Reshaping a nanobody against a bacterial ArsR-type protein

The target, a bacterial HTH arsR-type domain-containing protein: MLIDQIKALASDIRMQMLEWLKDPEGNFPPQGHGAPKEIGICMTHLQHKAALSASSTSSHLAILQQAGLVEATRIGKWTYFRRNESALAAFAEQLKREL

The starting nanobody: QVQLVETGGGLVQPGGSLKLSCAASGSISRLNAMGWYRQAPGKQRELVATMFDDGGIYSEDSVKGRFTISRDNAKNTVYLQMNSLKPEDTAVYYCNAGVYEGRPKHYWGQGTQVTVSS

The predicted pose of the binder on its target:
């Protein structure tokens, strides 16, 4: 729902995470686990760049994921996050129509 | 507001060891992470290892088992023990510290050269 997406974006750090994920190769160092950057950025790299605790980082990513704005892919012990571009585009169009 | 000073770099033969130190000063009571990046000539700066304030550790796969990050909270110092060094470990090593106060802030040392020469 639109209100859930608005609530998820009402955070400077969550907006920043989405911005960083627009350009994973430009904003994050190479991932040492060998996973391609197109599947997303691992939680540890997001945690490091955000300078947050593990629990705080996980909570922010969970809020974005629950709102459908990021997608998580688990490979082994690592979880990778990427933008949900279709959901973000739909949100932007709905916001434009209703505001 | 946070200053970082790296020491311990130098020239070493393949298979050798070095221990890097990074001492933090200034407003250090709220550091959430301290760690090490490295940058070889012509390459992107890469994260090598970091220690978070909750005790969590990240290490790049290529250094896992050879490099050990540790922290002395009393001295506000993070260490990188580098064993079994290879020529591809040659780089400038930078200390990084992160704090979150409304937004992420990262501080960098000036770097210390590590050269592994065959």
């Amino acid at each position: 729902m639109l209100i859930d997406q608005i609530k998820a974006l009402a955070s400077d750090i969550r907006m920043q995470m989405l911005e960083w994920l627009k350009d994973p190769e430009g904003n994050f160092p190479p991932q040492g686990h060998g996973a391609p950057k197109e599947i997303g950025i691992c939680m540890t790299h997001l945690q490091h760049k955000a300078a947050l605790s593990a629990s705080s980082t996980s909570s922010h990513l969970a809020i974005l994921q629950q709102a459908g704005l990021v997608e998580a892919t688990r490979i082994g012990k690592w979880t990778y996050f990427r933008r949900n571009e279709s959901a973000l585009a739909a949100f932007a169009e709905q916001l434009k129509r209703e505001l | 507001q946070v200053q970082l000073v790296e020491t311990g770099g130098g020239l070493v033969q393949p298979g050798g060891s070095l221990k890097l130190s990074c001492a933090a000063s200034g407003s250090i009571s709220r550091l959430n992470a301290m760690g090490w990046y490295r940058q070889a000539p012509g390459k992107q700066r890469e994260l090598v290892a970091t220690m978070f304030d909750d005790g969590g550790i990240y290490s790049e796969d290529s250094v896992k088992g050879r490099f050990t990050i540790s922290r002395d909270n009393a001295k506000n110092t993070v260490y990188l023990q580098m064993n079994s060094l290879k020529p591809e470990d040659t780089a400038v090593y930078y200390c990084n510290a992160g704090v979150y106060e409304g937004r992420p802030k990262h501080y960098w040392g000036q770097g210390t050269q590590v050269t592994v020469s065959s």

The site is a mostly helical surface of the target. In the starting design, the binder's CDR2 and nearby framework gather around target T44, H45, Q47 and H48, while its CDR3 reaches across target I13, W20, A50 and L52. Residues are numbered sequentially along each chain, not by an antibody scheme. All structures and binding effects described here are computed, and none has been measured. Each round makes its substitutions on the running best and is compared with it.

Is predicted binding gained or reduced with V99->P/H106->F? Reduced, and by a lot. Binder V99 only grazes target A51, but binder H106 lies against target H48 and hydrogen-bonds to the backbone of H48 and K49. The variant cannot be placed reliably on the target. Phenylalanine has no ring nitrogens to make those bonds, and proline restricts the loop's backbone, so either could be responsible. The starting design remains the running best.

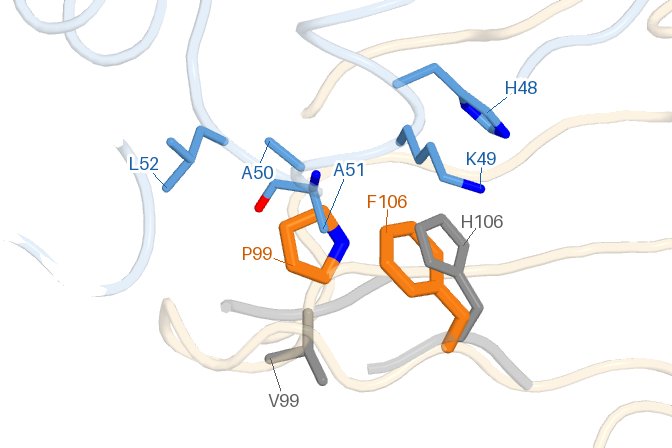
V99->P/H106->F is overlaid on the earlier pose near target H48, K49 and A51, with old side chains gray, new ones orange and target residues blue. Here and below, any dashes link polar atoms that lie close in one sampled model; only those that persist from model to model count as bonds in the text.

Does Y100->W/P104->L reduce how well the binder is expected to hold onto the target? Yes, the predicted hold is reduced. Binder Y100 rests against target I13 and L52, and binder P104 against target I13, W20 and A50. Both replacements are larger and may crowd this hydrophobic patch, though the variant has no dependable pose in which to check. Neither is kept.

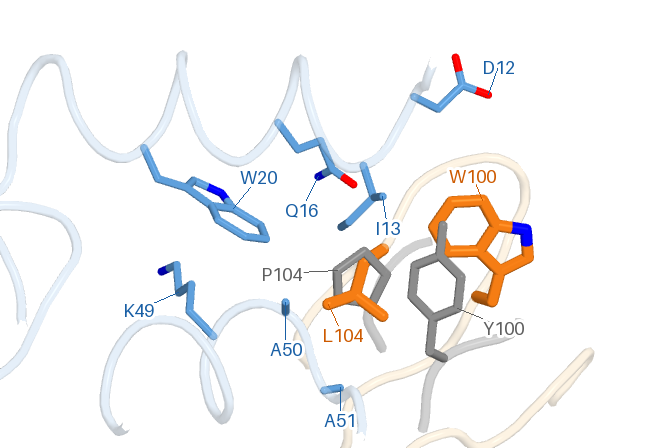
Y100->W/P104->L is shown with target I13, W20 and A50.

Judge the F52->Y/Y100->D variant: does modelled binding drop? Yes, it drops. Binder F52 sits against target T44, Q47 and H48, and tyrosine adds a hydroxyl to its ring. At binder position 100, aspartate puts a charge where a ring covered target I13 and L52. The new contacts are uncertain, and this round cannot separate the two effects. The pair is discarded.

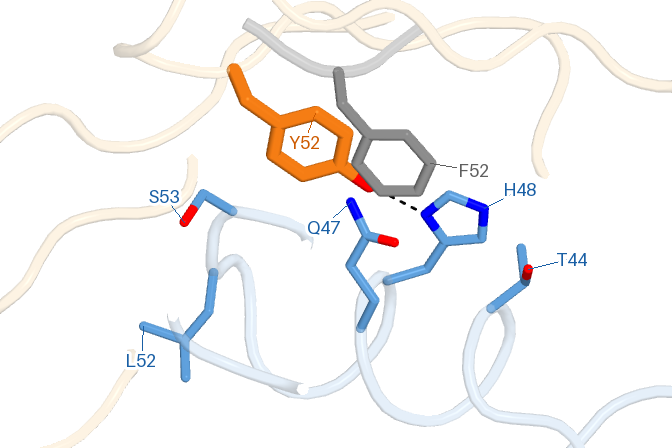
The F52->Y substitution is shown beside target T44, Q47 and H48.

Is F52->Y on its own favourable or unfavourable for predicted binding? Unfavourable. No convincing pose emerges, although the only addition is a hydroxyl. One inference is that the binder's ring fits closely against target T44, Q47 and H48, leaving no room or hydrogen-bond partner for a polar tip. The binder keeps F52.

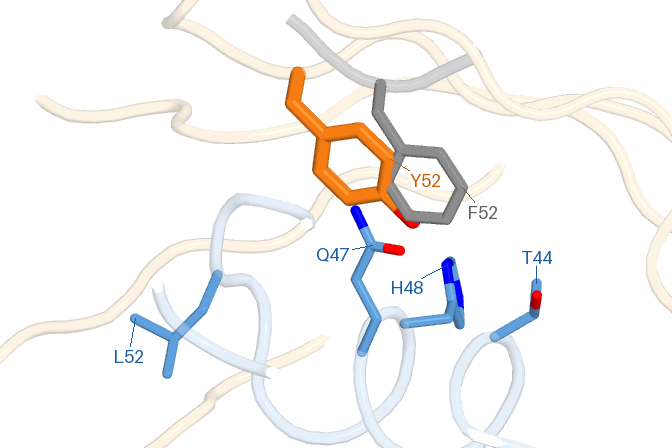
F52->Y is shown with target T44, Q47, H48 and L52.

Can the Y58->S variant out-bind the running best in the prediction? No, it falls short. Binder Y58 leans on target T44 and H45 and hydrogen-bonds to H45. With serine, the binder's position becomes uncertain. Serine retains a hydroxyl but is much shorter, so the ring's reach and surface are probably what is missed. Y58 stays.

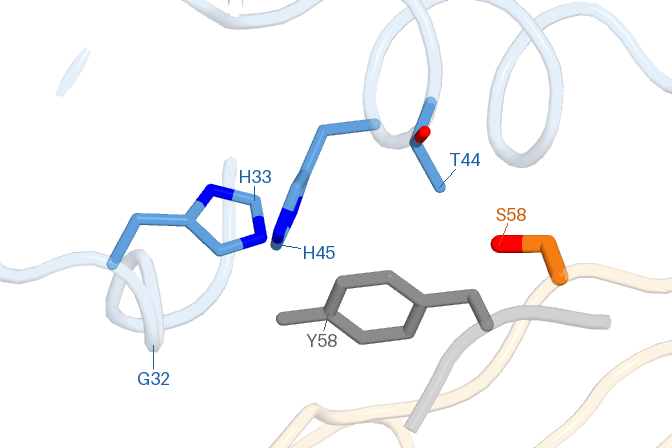
Y58->S is shown near target T44 and H45.

Is computed binding gained or reduced with I28->T/P104->T? Gained. Binder position 28, in CDR1, has no lasting contact with the target before or after. At binder position 104, threonine keeps proline's contacts with target W20 and A50 and gives up the one with I13. It adds a hydrogen bond from its own backbone to target Q16 and another to the backbone of target A50. Unlike proline, threonine offers both a backbone NH and a hydroxyl, which makes it a plausible source of the gain, though the round does not isolate it.

The interface also adjusts elsewhere. Binder A33, Q44 and Y58 pick up contacts with target A51, P30 and H48, respectively, while binder Y37 lets go of target H48 and binder L47 leaves target P29. Both substitutions enter the running best.

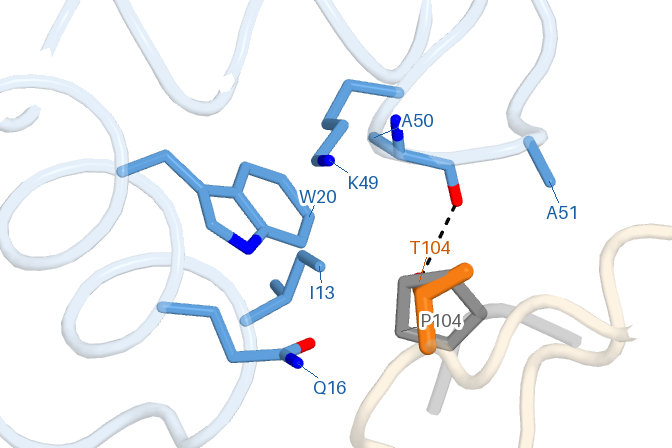
The P104->T substitution is shown among target I13, Q16, W20 and A50.

Does G98->A/T104->V loosen the binder's predicted hold on the target? Yes, the modelled hold is greatly reduced, and no reliable pose remains. Binder G98 just brushes target A51, so an added methyl group could crowd the loop. Valine resembles binder T104 in shape but lacks the hydroxyl that can bond to the backbone of target A50. Either change might explain the loss, and neither is carried forward.

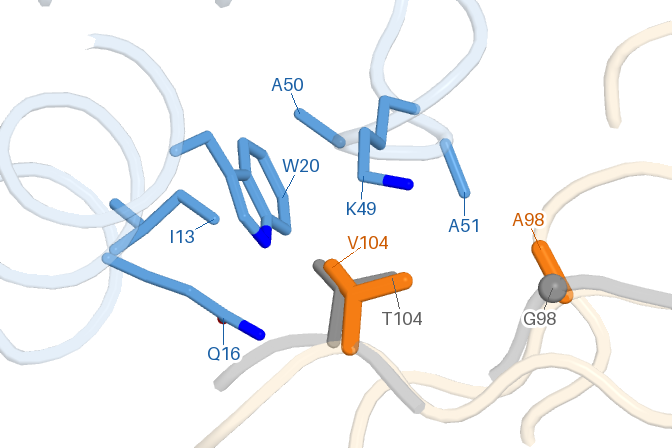
G98->A/T104->V is shown with target Q16, W20, A50 and A51.

Judge N32->Y/R103->K: does expected binding drop? Yes, it drops steeply. Binder N32 touches target A51, and binder R103 lies along target D12 and Q16. Tyrosine is much bulkier than asparagine, while lysine keeps arginine's charge but loses its broad, flat tip. Without a trustworthy pose, the cause stays open. The running best is unchanged.

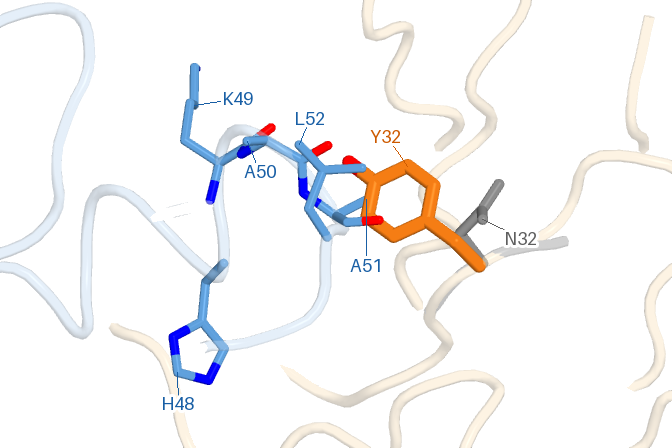
The N32->Y substitution is overlaid on the earlier pose near target A50, A51 and L52.

Is E101->R favourable or unfavourable for modelled binding? Favourable. Neither the old nor the new side chain at this CDR3 position makes a persistent contact with the target, but nearby binder R103 gains a salt bridge with target E19. The effect therefore looks indirect. Swapping a negative charge for a positive one may suit a loop facing the target's acidic D12 and E19, or may free R103 to reach further. R101 joins the running best.

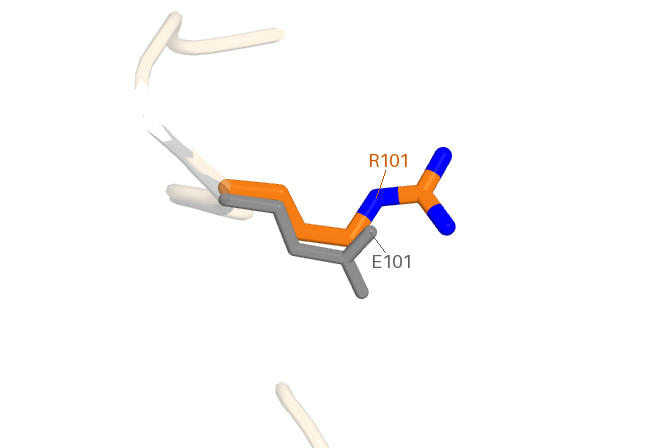
E101->R is shown with no target residue close enough to be drawn.

Can D54->K out-bind the running best in the prediction? No, it falls far short. Binder D54, in CDR2, makes only a glancing contact with target S53, and the lysine variant has no well-defined placement. So light a contact does not explain so large a loss. The aspartate may help shape its own loop, and it stays.

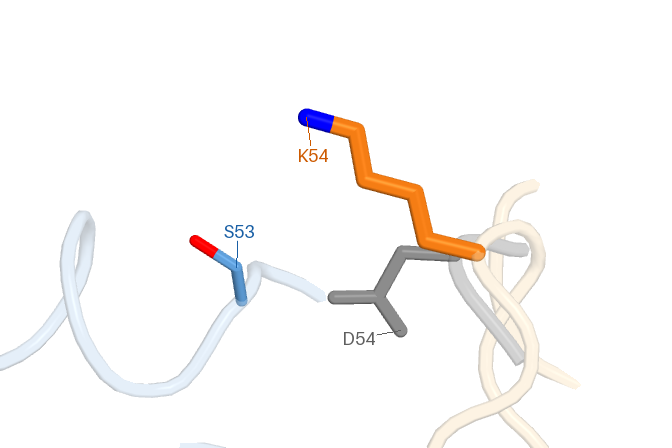
D54->K is overlaid on the earlier pose beside target S53.

Is predicted binding gained or reduced with G102->A/T104->Y? Sharply reduced. Binder G102 makes a backbone-to-backbone hydrogen bond with target I13, and binder T104 tucks against target W20 and A50 while bonding to Q16 and A50. Both substitutions add bulk where the loop runs close to the target, which may be why no dependable pose is found. The pair is set aside.

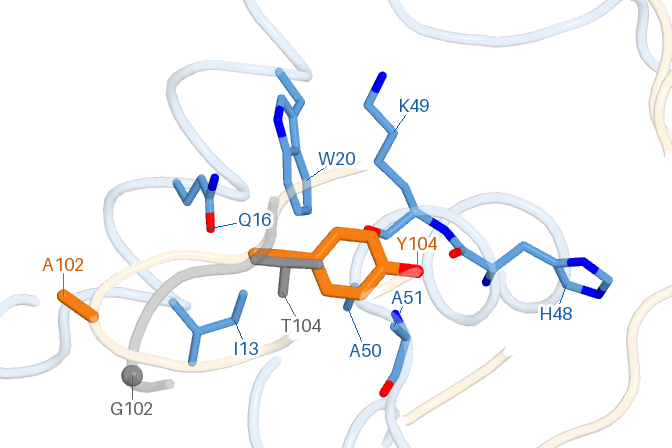
G102->A/T104->Y is overlaid on the earlier pose near target I13, Q16, W20 and A50.

Does T50->I/F52->L reduce how well the binder is expected to grip the target? Yes, the predicted grip is much weaker. Binder T50 both touches and hydrogen-bonds to target H48, whereas isoleucine keeps only the touch. Binder F52 presses against target Q47 and H48, whereas leucine merely skims target Q47 and L52. The whole binder shifts. Losing a polar bond and a flat ring around the same histidine plausibly loosens this side of the interface, though their shares are unknown. Neither change is kept.

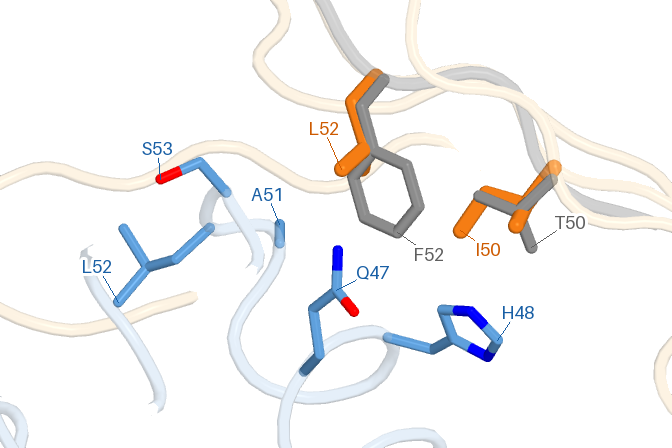
T50->I/F52->L is shown with target Q47, H48 and L52.

Judge Y58->I/Y100->L: does computed binding drop? Yes, it drops a long way. In the running best, binder Y58 covers target T44 and H48, and binder Y100 covers target I13 and L52. The replacements are hydrophobic but shorter, with neither ring nor hydroxyl, and the variant cannot be positioned with confidence. Greasiness alone appears insufficient at one or both positions. Both tyrosines remain.

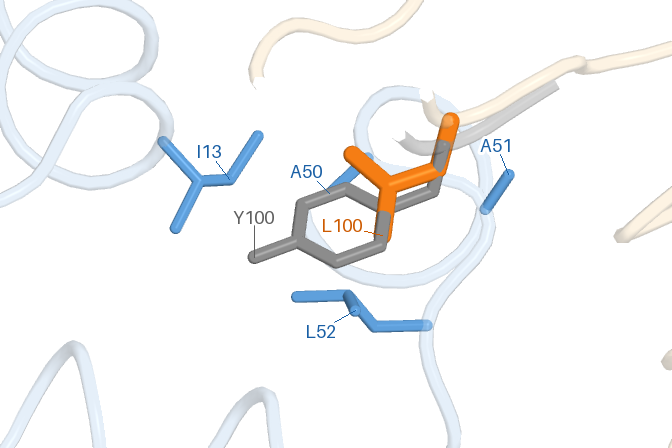
The Y100->L substitution is shown near target I13, A51 and L52.

Is G102->A alone favourable or unfavourable for predicted binding? Unfavourable. The binder's alanine preserves the backbone hydrogen bond with target I13 and even adds a contact with target D12, so the contacts do not account for the loss. Glycine can adopt backbone angles that strain other residues, and this loop may need that freedom. G102 is retained.

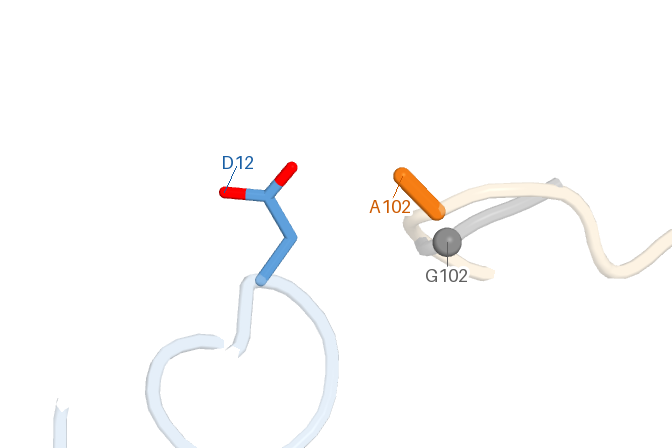
G102->A is shown next to target D12.

Can A33->L/G56->S out-bind the running best in the prediction? Yes, it can. Binder A33, in CDR1, touches only target A51, while the longer leucine reaches target H48 as well. Binder H106 also recovers a hydrogen bond to the backbone of target H48. Binder position 56 has no regular target contact as either glycine or serine. Leucine filling space beside the histidine is the more visible explanation, but serine could contribute through the shape of CDR2. Both are carried into the running best.

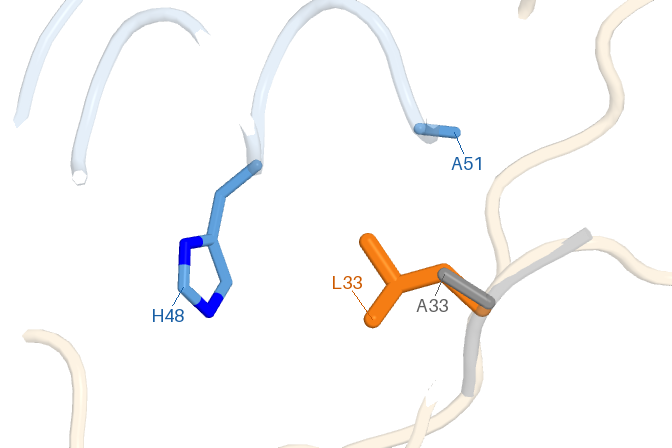
The A33->L substitution is shown with target H48 and A51.

Is modelled binding gained or reduced with Y100->D alone? Heavily reduced. Binder Y100 lies against target I13 and L52, and with aspartate there is no credible pose. A short, charged side chain probably leaves those hydrophobic residues uncovered and is costly to bury beside them. Because nothing else changes, the loss belongs to this position. Y100 stays.

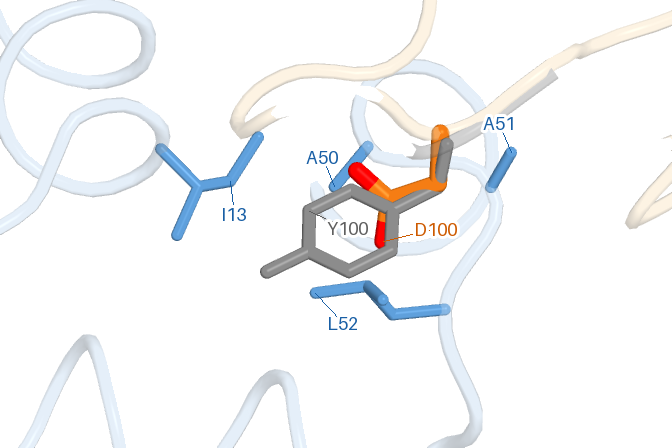
Y100->D is overlaid on the earlier pose near target I13 and L52.

Does G102->T/R103->H weaken the binder's predicted hold? Yes, the modelled hold is far weaker. Threonine at binder position 102 loses glycine's backbone bond with target I13 and only grazes target D12. Histidine at binder position 103 just reaches target Q16, where arginine lay along both D12 and Q16. A branched residue in the turn and a shorter, mostly uncharged neighbour may together ease the loop away from the helix. Both are dropped.

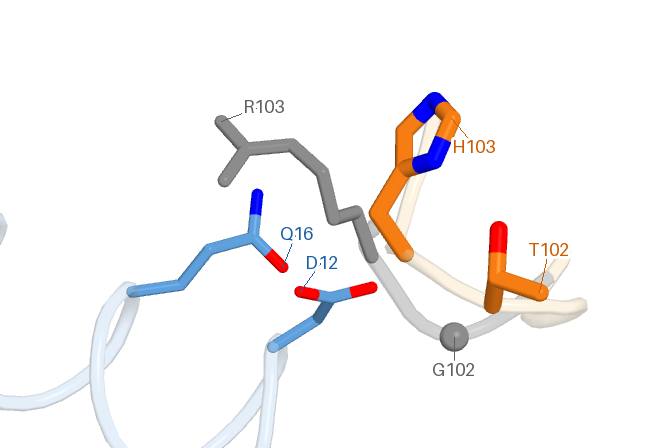
G102->T/R103->H is shown with target D12 and Q16.

Judge Y100->F/G102->K: does expected binding drop? Yes, it drops severely, and the pose becomes uncertain. Phenylalanine keeps the ring that meets target I13 and L52, removing only the hydroxyl. Lysine puts a long side chain where binder G102 bonds to the backbone of target I13. Since even alanine is predicted to hurt there, lysine is a reasonable suspect, but phenylalanine is not cleared. The running best stands.

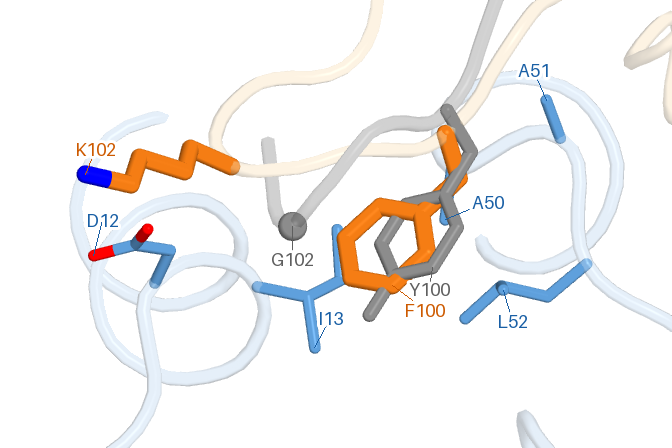
Y100->F/G102->K is shown near target D12, I13 and L52.

Is Y100->G/T104->V favourable or unfavourable for computed binding? Strongly unfavourable. Glycine at binder position 100 gives up the contacts with target I13 and L52. Valine at binder position 104 keeps the backbone bond to target Q16 and still touches A50, but loses the contact with W20 and the bond to A50's backbone. Binder G102 also loses its bond with target I13, suggesting that these CDR3 contacts support one another. Neither substitution is kept.

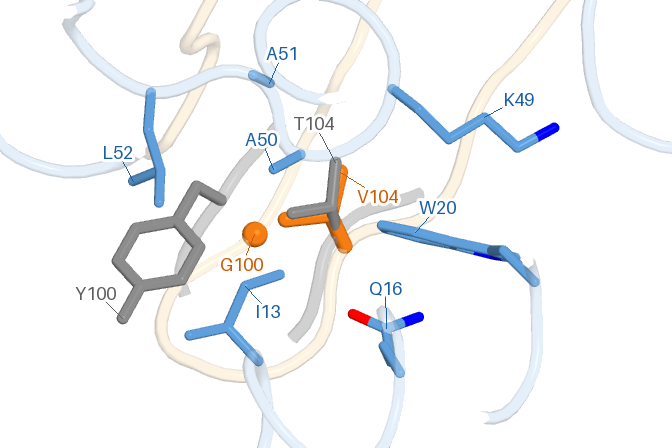
Y100->G/T104->V is shown with target I13, Q16, W20, A50 and L52.

The overall best design carries I28->T/A33->L/G56->S/E101->R/P104->T. It is predicted to bind far better than the start, with moderate confidence in the modelled interface.

Its sequence is: QVQLVETGGGLVQPGGSLKLSCAASGSTSRLNLMGWYRQAPGKQRELVATMFDDGSIYSEDSVKGRFTISRDNAKNTVYLQMNSLKPEDTAVYYCNAGVYRGRTKHYWGQGTQVTVSS

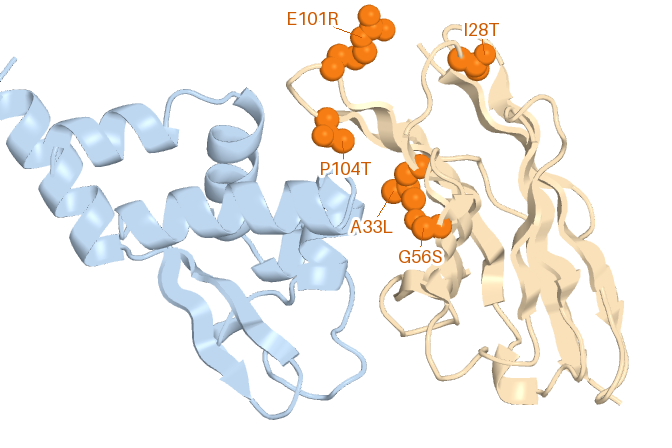
The whole final complex is shown with the target pale blue, the binder pale orange and the side chains that differ from the start as orange spheres.

The predictions favor a binder that surrounds target H48 with both close packing and hydrogen bonds. That means phenylalanine at binder position 52, tyrosine at 58, a hydroxyl-bearing threonine at 50 and a hydrophobic leucine at 33, with histidine at 106 bonding to the target backbone at H48 and K49.

Across CDR3, they favor tyrosine at binder position 100 over target I13 and L52, glycine at 102 against the backbone of I13, and arginine at 103 along target D12 and Q16. Position 104 appears to suit a small polar residue such as threonine, which can touch target W20 while bonding to Q16 and A50. Arginine is preferred to glutamate at binder position 101, even without direct contact.

The clearest things to avoid, by these predictions, are an acidic side chain at binder position 100, added bulk at 102, a hydroxyl on the ring at 52, a short serine at 58 and lysine in place of D54. Preferences at binder positions 33, 50, 103, 104 and 106 are less certain, because those residues change only in combination with others.